We began with a nanobody set against a largely helical surface on its target, a ClpS core domain-containing adaptor protein from an unclassified Helicobacter.

The target sequence: MNDNSLQKDSVLPIFNAVVILKDDDLTLEFLLSLLTSLFRKNEMEANDIIMDVYHNDESVVGIYTYDIAEYKTQLALGLARSLGESLRLELRRVA

The starting nanobody: QVQLQESGGGLVQAGGSLKLSCTASGLTSSINYLGWFRQIARKKREFVASILLSSGRANYLDSVKGRFIISRDDAKNTLYLQMNSLKPEDTAVYYCAAVRFGVEDGEFVLENYWGQGTQVTVSS

In silico complex, binder last:
Amino acid sequence: MNDNSLQKDSVLPIFNAVVILKDDDLTLEFLLSLLTSLFRKNEMEANDIIMDVYHNDESVVGIYTYDIAEYKTQLALGLARSLGESLRLELRRVA
Amino acid sequence: QVQLQESGGGLVQAGGSLKLSCTASGLTSSINYLGWFRQIARKKREFVASILLSSGRANYLDSVKGRFIISRDDAKNTLYLQMNSLKPEDTAVYYCAAVRFGVEDGEFVLENYWGQGTQVTVSS
Repeated sequence: MNDNSLQKDSVLPIFNAVVILKDDDLTLEFLLSLLTSLFRKNEMEANDIIMDVYHNDESVVGIYTYDIAEYKTQLALGLARSLGESLRLELRRVA
Repeated sequence: QVQLQESGGGLVQAGGSLKLSCTASGLTSSINYLGWFRQIARKKREFVASILLSSGRANYLDSVKGRFIISRDDAKNTLYLQMNSLKPEDTAVYYCAAVRFGVEDGEFVLENYWGQGTQVTVSS
């Protein structure tokens, strides 16, 4: 008898990916600053994300619990808007 | 301490020009952007123009693009907004701003610094 009902319920948080979409109007220096600050990427990770966006039109910036992913996404979009930067982010549930 | 003081506002006829100044003190290397915002009565403060300090790249609100020019003079620690072809809808209080975002002690920080504002009134 296999009883794992206790592990199926809200013990584990639901994860979301923050995904950046390609945008030709986005300033590279703003994106680098955002990745290395709000999203806590090192130089290598940030460059990999930028290369992914260039080659695949999108990249996963990070995977977080829903509340953290939403917070970081809203903060990044608000900051970009207040600076005139064209930033496109999506939240995607991780299965 | 970052301190910002605007000047150069006033009354001008439509089609005229004004140049706003913002004297900054206490700027650190952690400031990413300087910029101008405006507040039209009973509305939220809106972005007008910004300049990225690392490269000098400027961004503009679409409705002012081609009419307004942001610039800075590092020797004087002064940010400028040259406003040309002014329209009555440009009437607002204009604010200088400095934006700092980064990591401090392992934590993300975001700080905005504002001046007191300078009134620009464009008469028809």

Numbering runs sequentially along each chain, without an antibody scheme. Every structure and binding effect here was computed, and none was measured.

The binder's CDR3 lay across the helices, with F101 against target F30, S33 and L79, and F108 against target S37, L38 and L75. Binder Y33, F47 and V99 gathered around target L83, whose backbone was hydrogen-bonded to binder S50 and N59. Target E85 accepted hydrogen bonds from binder Y33 and N59. We compared each variant with the working design, the best one up to that point.

## L52->P and R100->E

With L52->P in CDR2 and R100->E in CDR3 applied, binding was predicted to be enhanced. L52 had rested against target E29, whereas proline made no steady contact, and neither residue at 100 made one. Binder S50 settled against target L83, while Y33 left target F30 and R57 lost its hydrogen bond to target T27. These contacts did not explain the gain. Both substitutions entered the working design.

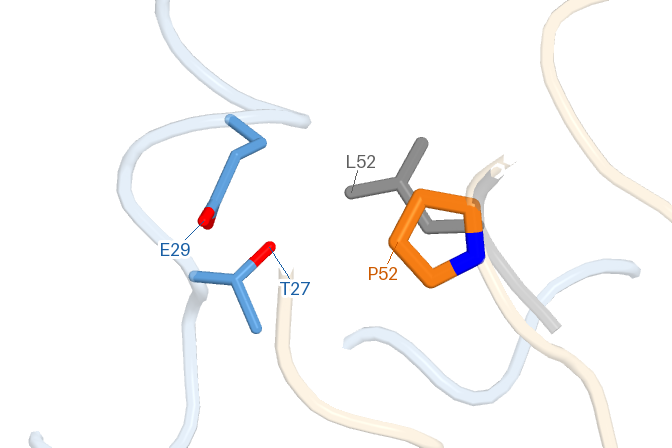
L52->P near target T27 and E29, with the old side chain gray, the new one orange and target residues blue. Dashes in these pictures mark polar contacts in a single prediction; the text follows the consensus of the predictions, so the two can differ.

## S50->F and V99->N

The variant with S50->F in CDR2 and V99->N in CDR3 showed far poorer predicted binding. Both original residues had touched target L83, and serine had also bonded to its backbone. No reliable bound arrangement emerged. Phenylalanine cannot supply that side-chain hydrogen bond, and asparagine is a polar neighbor for leucine, so either may have hurt. We kept neither.

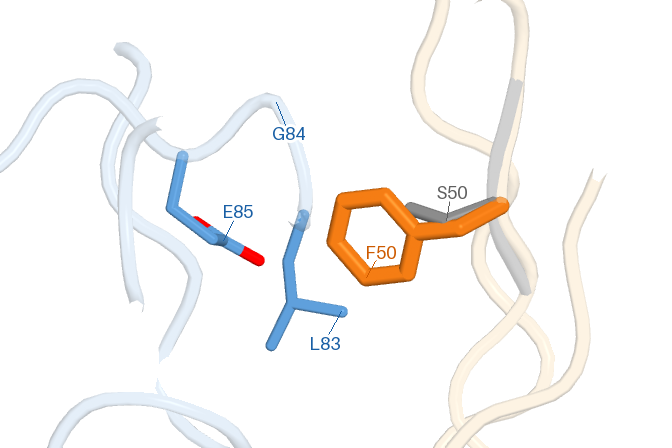
S50->F laid onto the earlier design's pose, beside target L83, G84 and E85.

## S54->R

The CDR2 substitution S54->R was classed as affinity-enhancing in the predictions. Serine had only grazed target E29, but arginine lay against it, and binder Y33 regained target F30. A long, positive side chain plausibly suited this acidic spot, although no salt bridge appeared. We carried R54 forward.

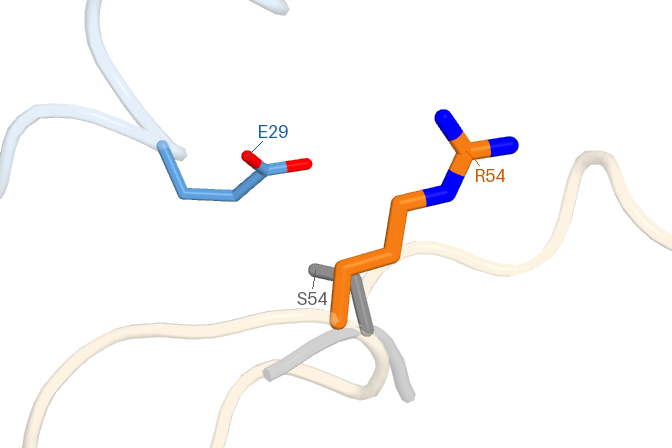
S54->R beside target E29.

## L34->M and N112->W

Following L34->M in CDR1 and N112->W in CDR3, predicted affinity increased greatly over the working design. Position 34 had no steady target contact before or after. N112 had none either, but tryptophan reached target S82 and L83. Covering that leucine with a broad aromatic ring seemed the likely benefit, though an indirect contribution from methionine remained possible. Both were retained.

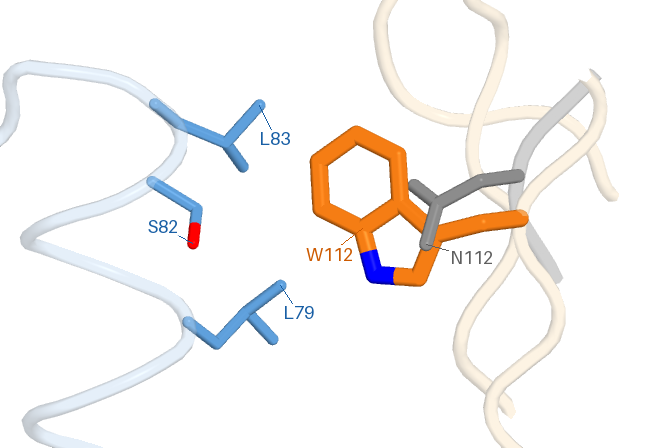
N112->W with target L79, S82 and L83.

## G102->A and E107->Y

Together, G102->A and E107->Y in CDR3 left the complex about as stable in the model. Old and new residues alike only brushed the target, position 102 at S37 and position 107 at R40. Binder L110 picked up target L75, without evident benefit. The working design stayed as it was.

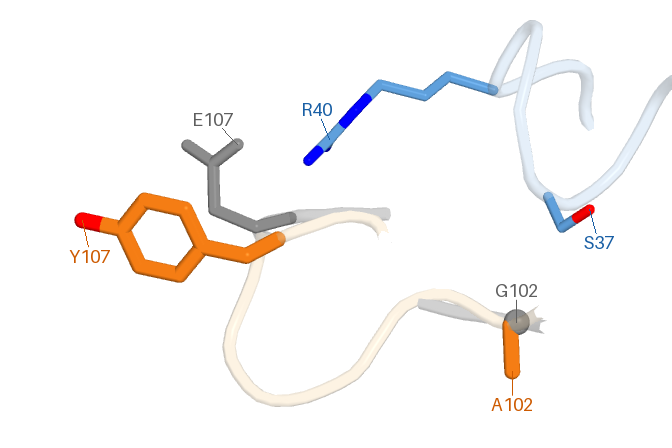
G102->A and E107->Y near target S37 and R40.

## Y33->H and F108->L

The binder bearing Y33->H in CDR1 and F108->L in CDR3 was predicted to engage the target far less tightly than the working design. Histidine still touched target F30 and L83 but lacked tyrosine's hydrogen bond to target E85. Leucine kept target S37 and L38 but lost L75. Binder P52 gained target E29, and L110 gained target L75 and L79, evidently without compensating. Either shorter side chain could have been responsible, and we dropped both.

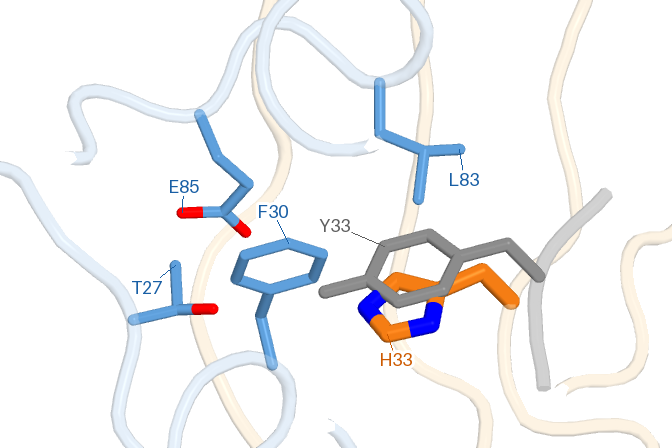
Y33->H among target T27, F30, L83 and E85.

## F108->I

With F108->I applied alone, binding was expected to be sharply reduced. The phenyl ring had spanned target S37, L38 and L75, and with isoleucine the binder could not be placed with confidence. Isoleucine is hydrophobic too, so the site probably needed the ring's reach and flat shape as well. F108 stayed.

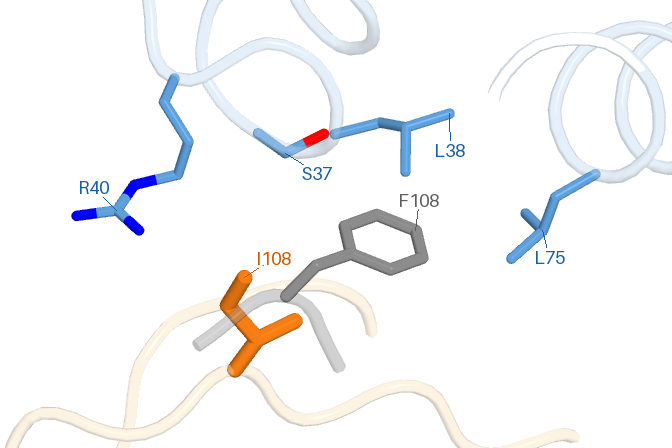
F108->I laid onto the earlier design's pose, with target S37, L38, R40 and L75.

## S50->K and P52->S

The CDR2 variant with S50->K and P52->S showed better predicted binding. Lysine preserved both the packing against target L83 and the bond to its backbone, and added a salt bridge with target E85. Proline had hardly reached target E29, but S52 hydrogen-bonded to it, and binder S55 now did too. In exchange, binder Y33 lost target F30 and its bond to E85, and R57 lost a bond to the backbone of target D25. Giving both glutamates well-matched partners presumably outweighed those losses. The pair joined the working design.

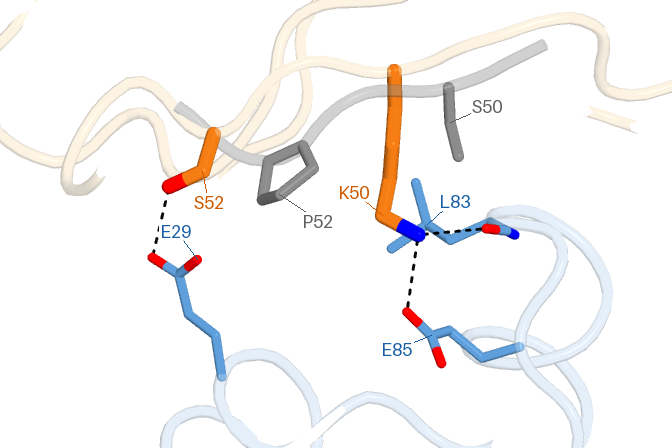
S50->K and P52->S with target E29, L83 and E85.

## F101->E

The predictions classed F101->E in CDR3 as strongly affinity-reducing. Phenylalanine had covered target F30, S33 and L79, while glutamate offered only a hydrogen bond to S33. Binder V103 also left target S37 and R40, and F108 left target L75, although some contacts formed elsewhere. A charge on this mostly nonpolar patch apparently unsettled the loop's grip. We kept F101.

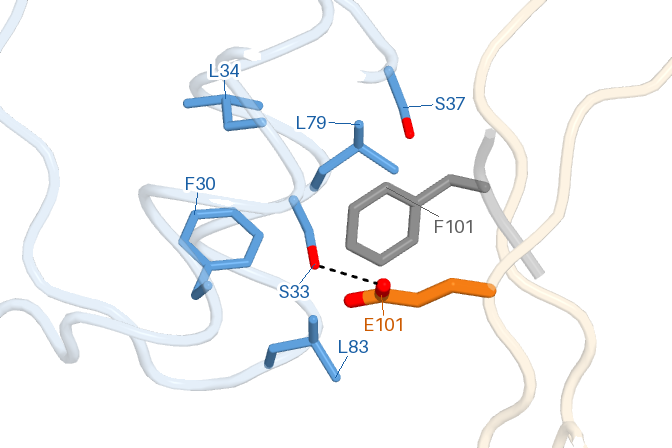
F101->E facing target F30, S33, L79 and L83.

## Y33->F and G106->A

After Y33->F in CDR1 and G106->A in CDR3, computed affinity decreased relative to the working design. The ring at 33 traded target L83 for E29 and F30. Alanine maintained glycine's backbone hydrogen bond to target R40, and binder L110 gained target L79. Uncovering L83 may have been the cost, or alanine may have strained the loop. Neither was adopted.

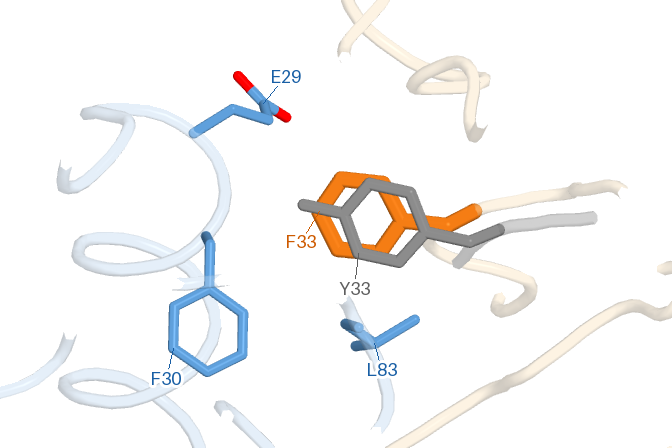
Y33->F among target E29, F30 and L83.

## K50->H and N59->T

Combining K50->H and N59->T in CDR2 greatly destabilized the modelled complex. Histidine retained the packing and backbone bond at target L83 but lost the salt bridge with E85. N59 had by now only skimmed target T27, and threonine merely skimmed T27, G84 and E85. Binder F37 gained target S82, while V99 lost target L83. The missing charge pair was a plausible cause, though not an isolated one. We set both aside.

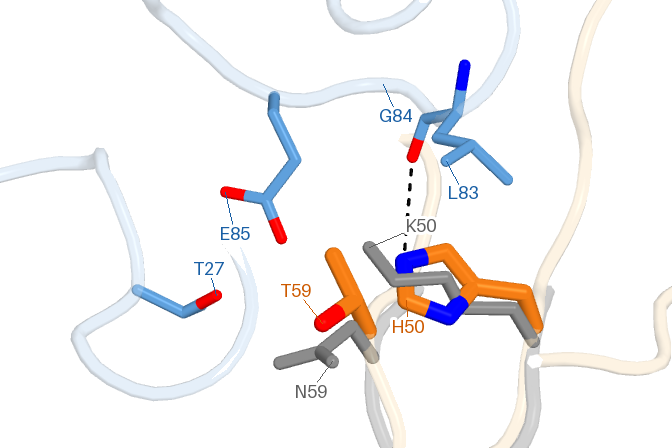
K50->H and N59->T near target T27, L83, G84 and E85.

## R57->I

The binder bearing R57->I in CDR2 was expected to engage the target about as tightly as the working design. Arginine had been only marginally in touch with target E29, and isoleucine had no steady contact, so there was apparently little to lose. R57 remained.

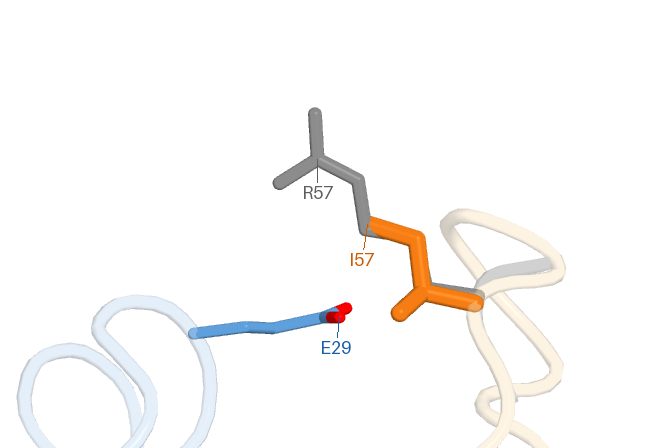
R57->I near target E29.

## R57->N and F108->H

With R57->N in CDR2 and F108->H in CDR3 applied, predicted binding was greatly reduced. Asparagine, like arginine, only grazed target E29. Histidine kept target L38 and hydrogen-bonded to target K72, but gave up S37 and L75. Binder Y33 gained target F30, and L110 gained target L75. Since 57 had just tolerated a change and 108 had not, the smaller, polar ring was the likelier cause. Neither went forward.

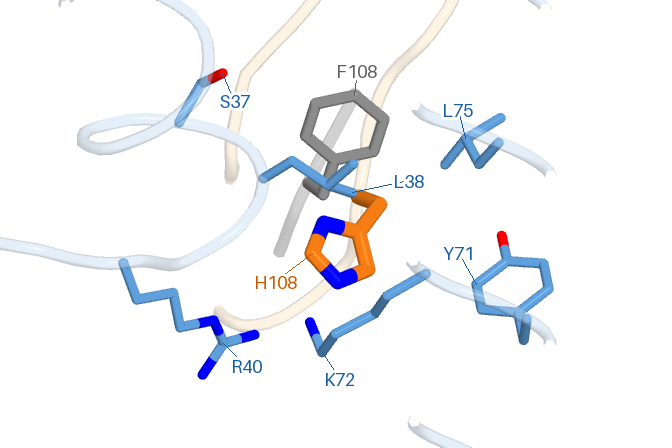
F108->H with target S37, L38, K72 and L75.

## S55->N and G102->A

The variant with S55->N in CDR2 and G102->A in CDR3 showed much poorer computed binding. Asparagine lost serine's hydrogen bond to target E29, and position 102 lost its slight touch on target S37. The binder shifted: N32 and Y33 found target E29, and Y33 bonded to target T27, but F47, F101 and V103 lost target L83, L79 and S37, respectively. G102->A had appeared in a neutral pair earlier, which cast suspicion on S55->N without proving the case. We kept neither.

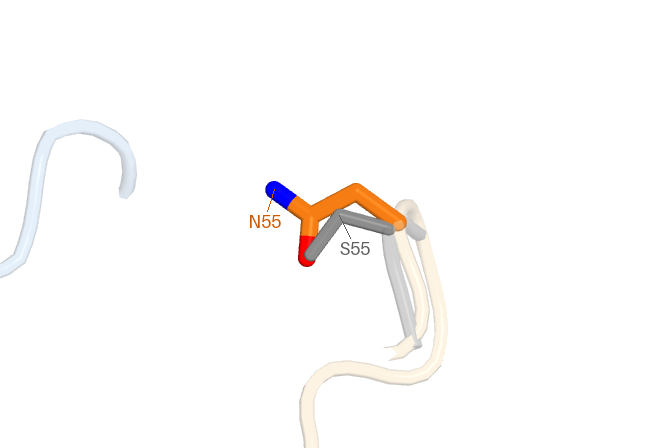
S55->N, with the old binder laid onto the new pose and no target residue close enough to draw.

## K50->M

On its own, K50->M was classed as strongly affinity-reducing in the predictions. Lysine had bridged to target E85 while touching and hydrogen-bonding to target L83, and methionine yielded no trustworthy pose. Methionine has similar length but no amino group, which suggested that the polar tip mattered. K50 stayed.

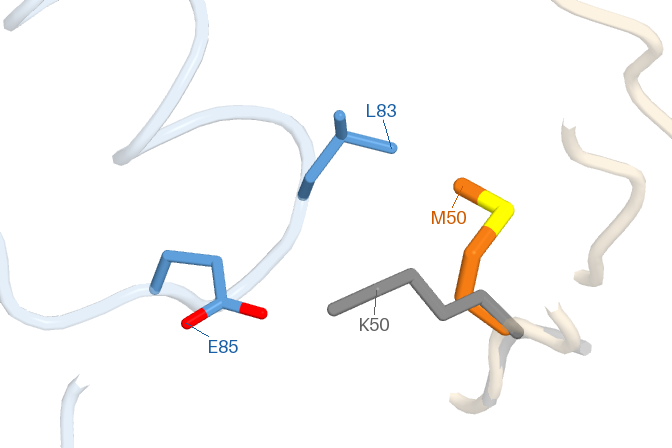
K50->M laid onto the earlier design's pose, beside target L83 and E85.

## F101->Y and G102->S

Following F101->Y and G102->S in CDR3, predicted affinity fell steeply against the working design. F101 had lain on target F30, S33 and L79, with G102 just brushing target S37, and the variant gave no dependable placement. The added hydroxyl at 101 may have fitted poorly, or serine may have restricted the loop. Neither was retained.

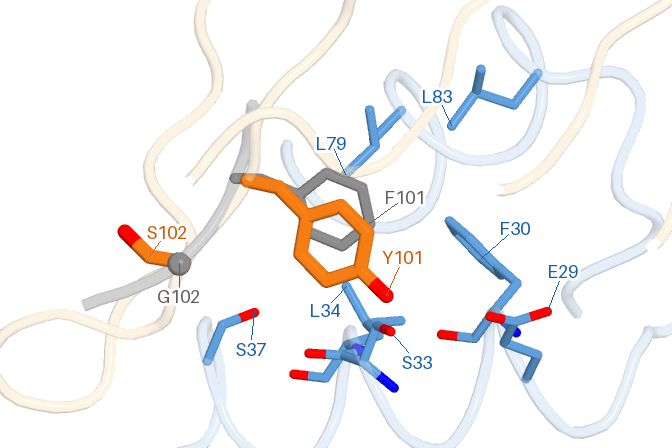
F101->Y and G102->S laid onto the earlier design's pose, with target F30, S33, S37 and L79.

## What the predictions favored

The best design overall was the one reached with S50->K and P52->S: QVQLQESGGGLVQAGGSLKLSCTASGLTSSINYMGWFRQIARKKREFVAKISLRSGRANYLDSVKGRFIISRDDAKNTLYLQMNSLKPEDTAVYYCAAVEFGVEDGEFVLEWYWGQGTQVTVSS

It differed from the start by L34->M, S50->K, L52->S, S54->R, R100->E and N112->W. Its predicted binding was far better, and its interface was modelled with confidence.

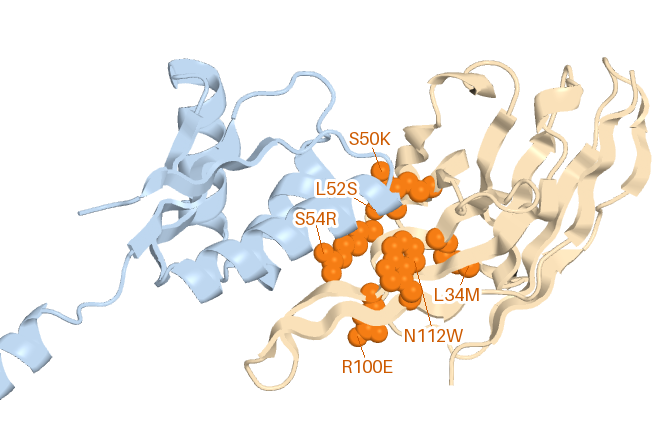
The final complex, with the target pale blue, the binder pale orange and side chains differing from the start as orange spheres.

On the target's helices, the predictions favored phenylalanine at binder 101, over target F30, S33 and L79, and at binder 108, over target S37, L38 and L75. Between them, binder V103 rested on target S37 and R40, and the G106 backbone bonded to R40. Target L83 was best surrounded by nonpolar surface from binder Y33, F47, V99 and W112.

The target's glutamates called for polar partners: lysine at binder 50, reaching both E85 and the L83 backbone, and serines at binder 52 and 55 for E29. Arginine at binder 54 also helped when introduced, while 57 seemed less demanding.

The predictions argued against a charge at binder 101, smaller or polar replacements at 108, and a hydrophobic residue in place of K50. New hydrogen bonds at 101 and 108 did not rescue variants that had given up aromatic packing there.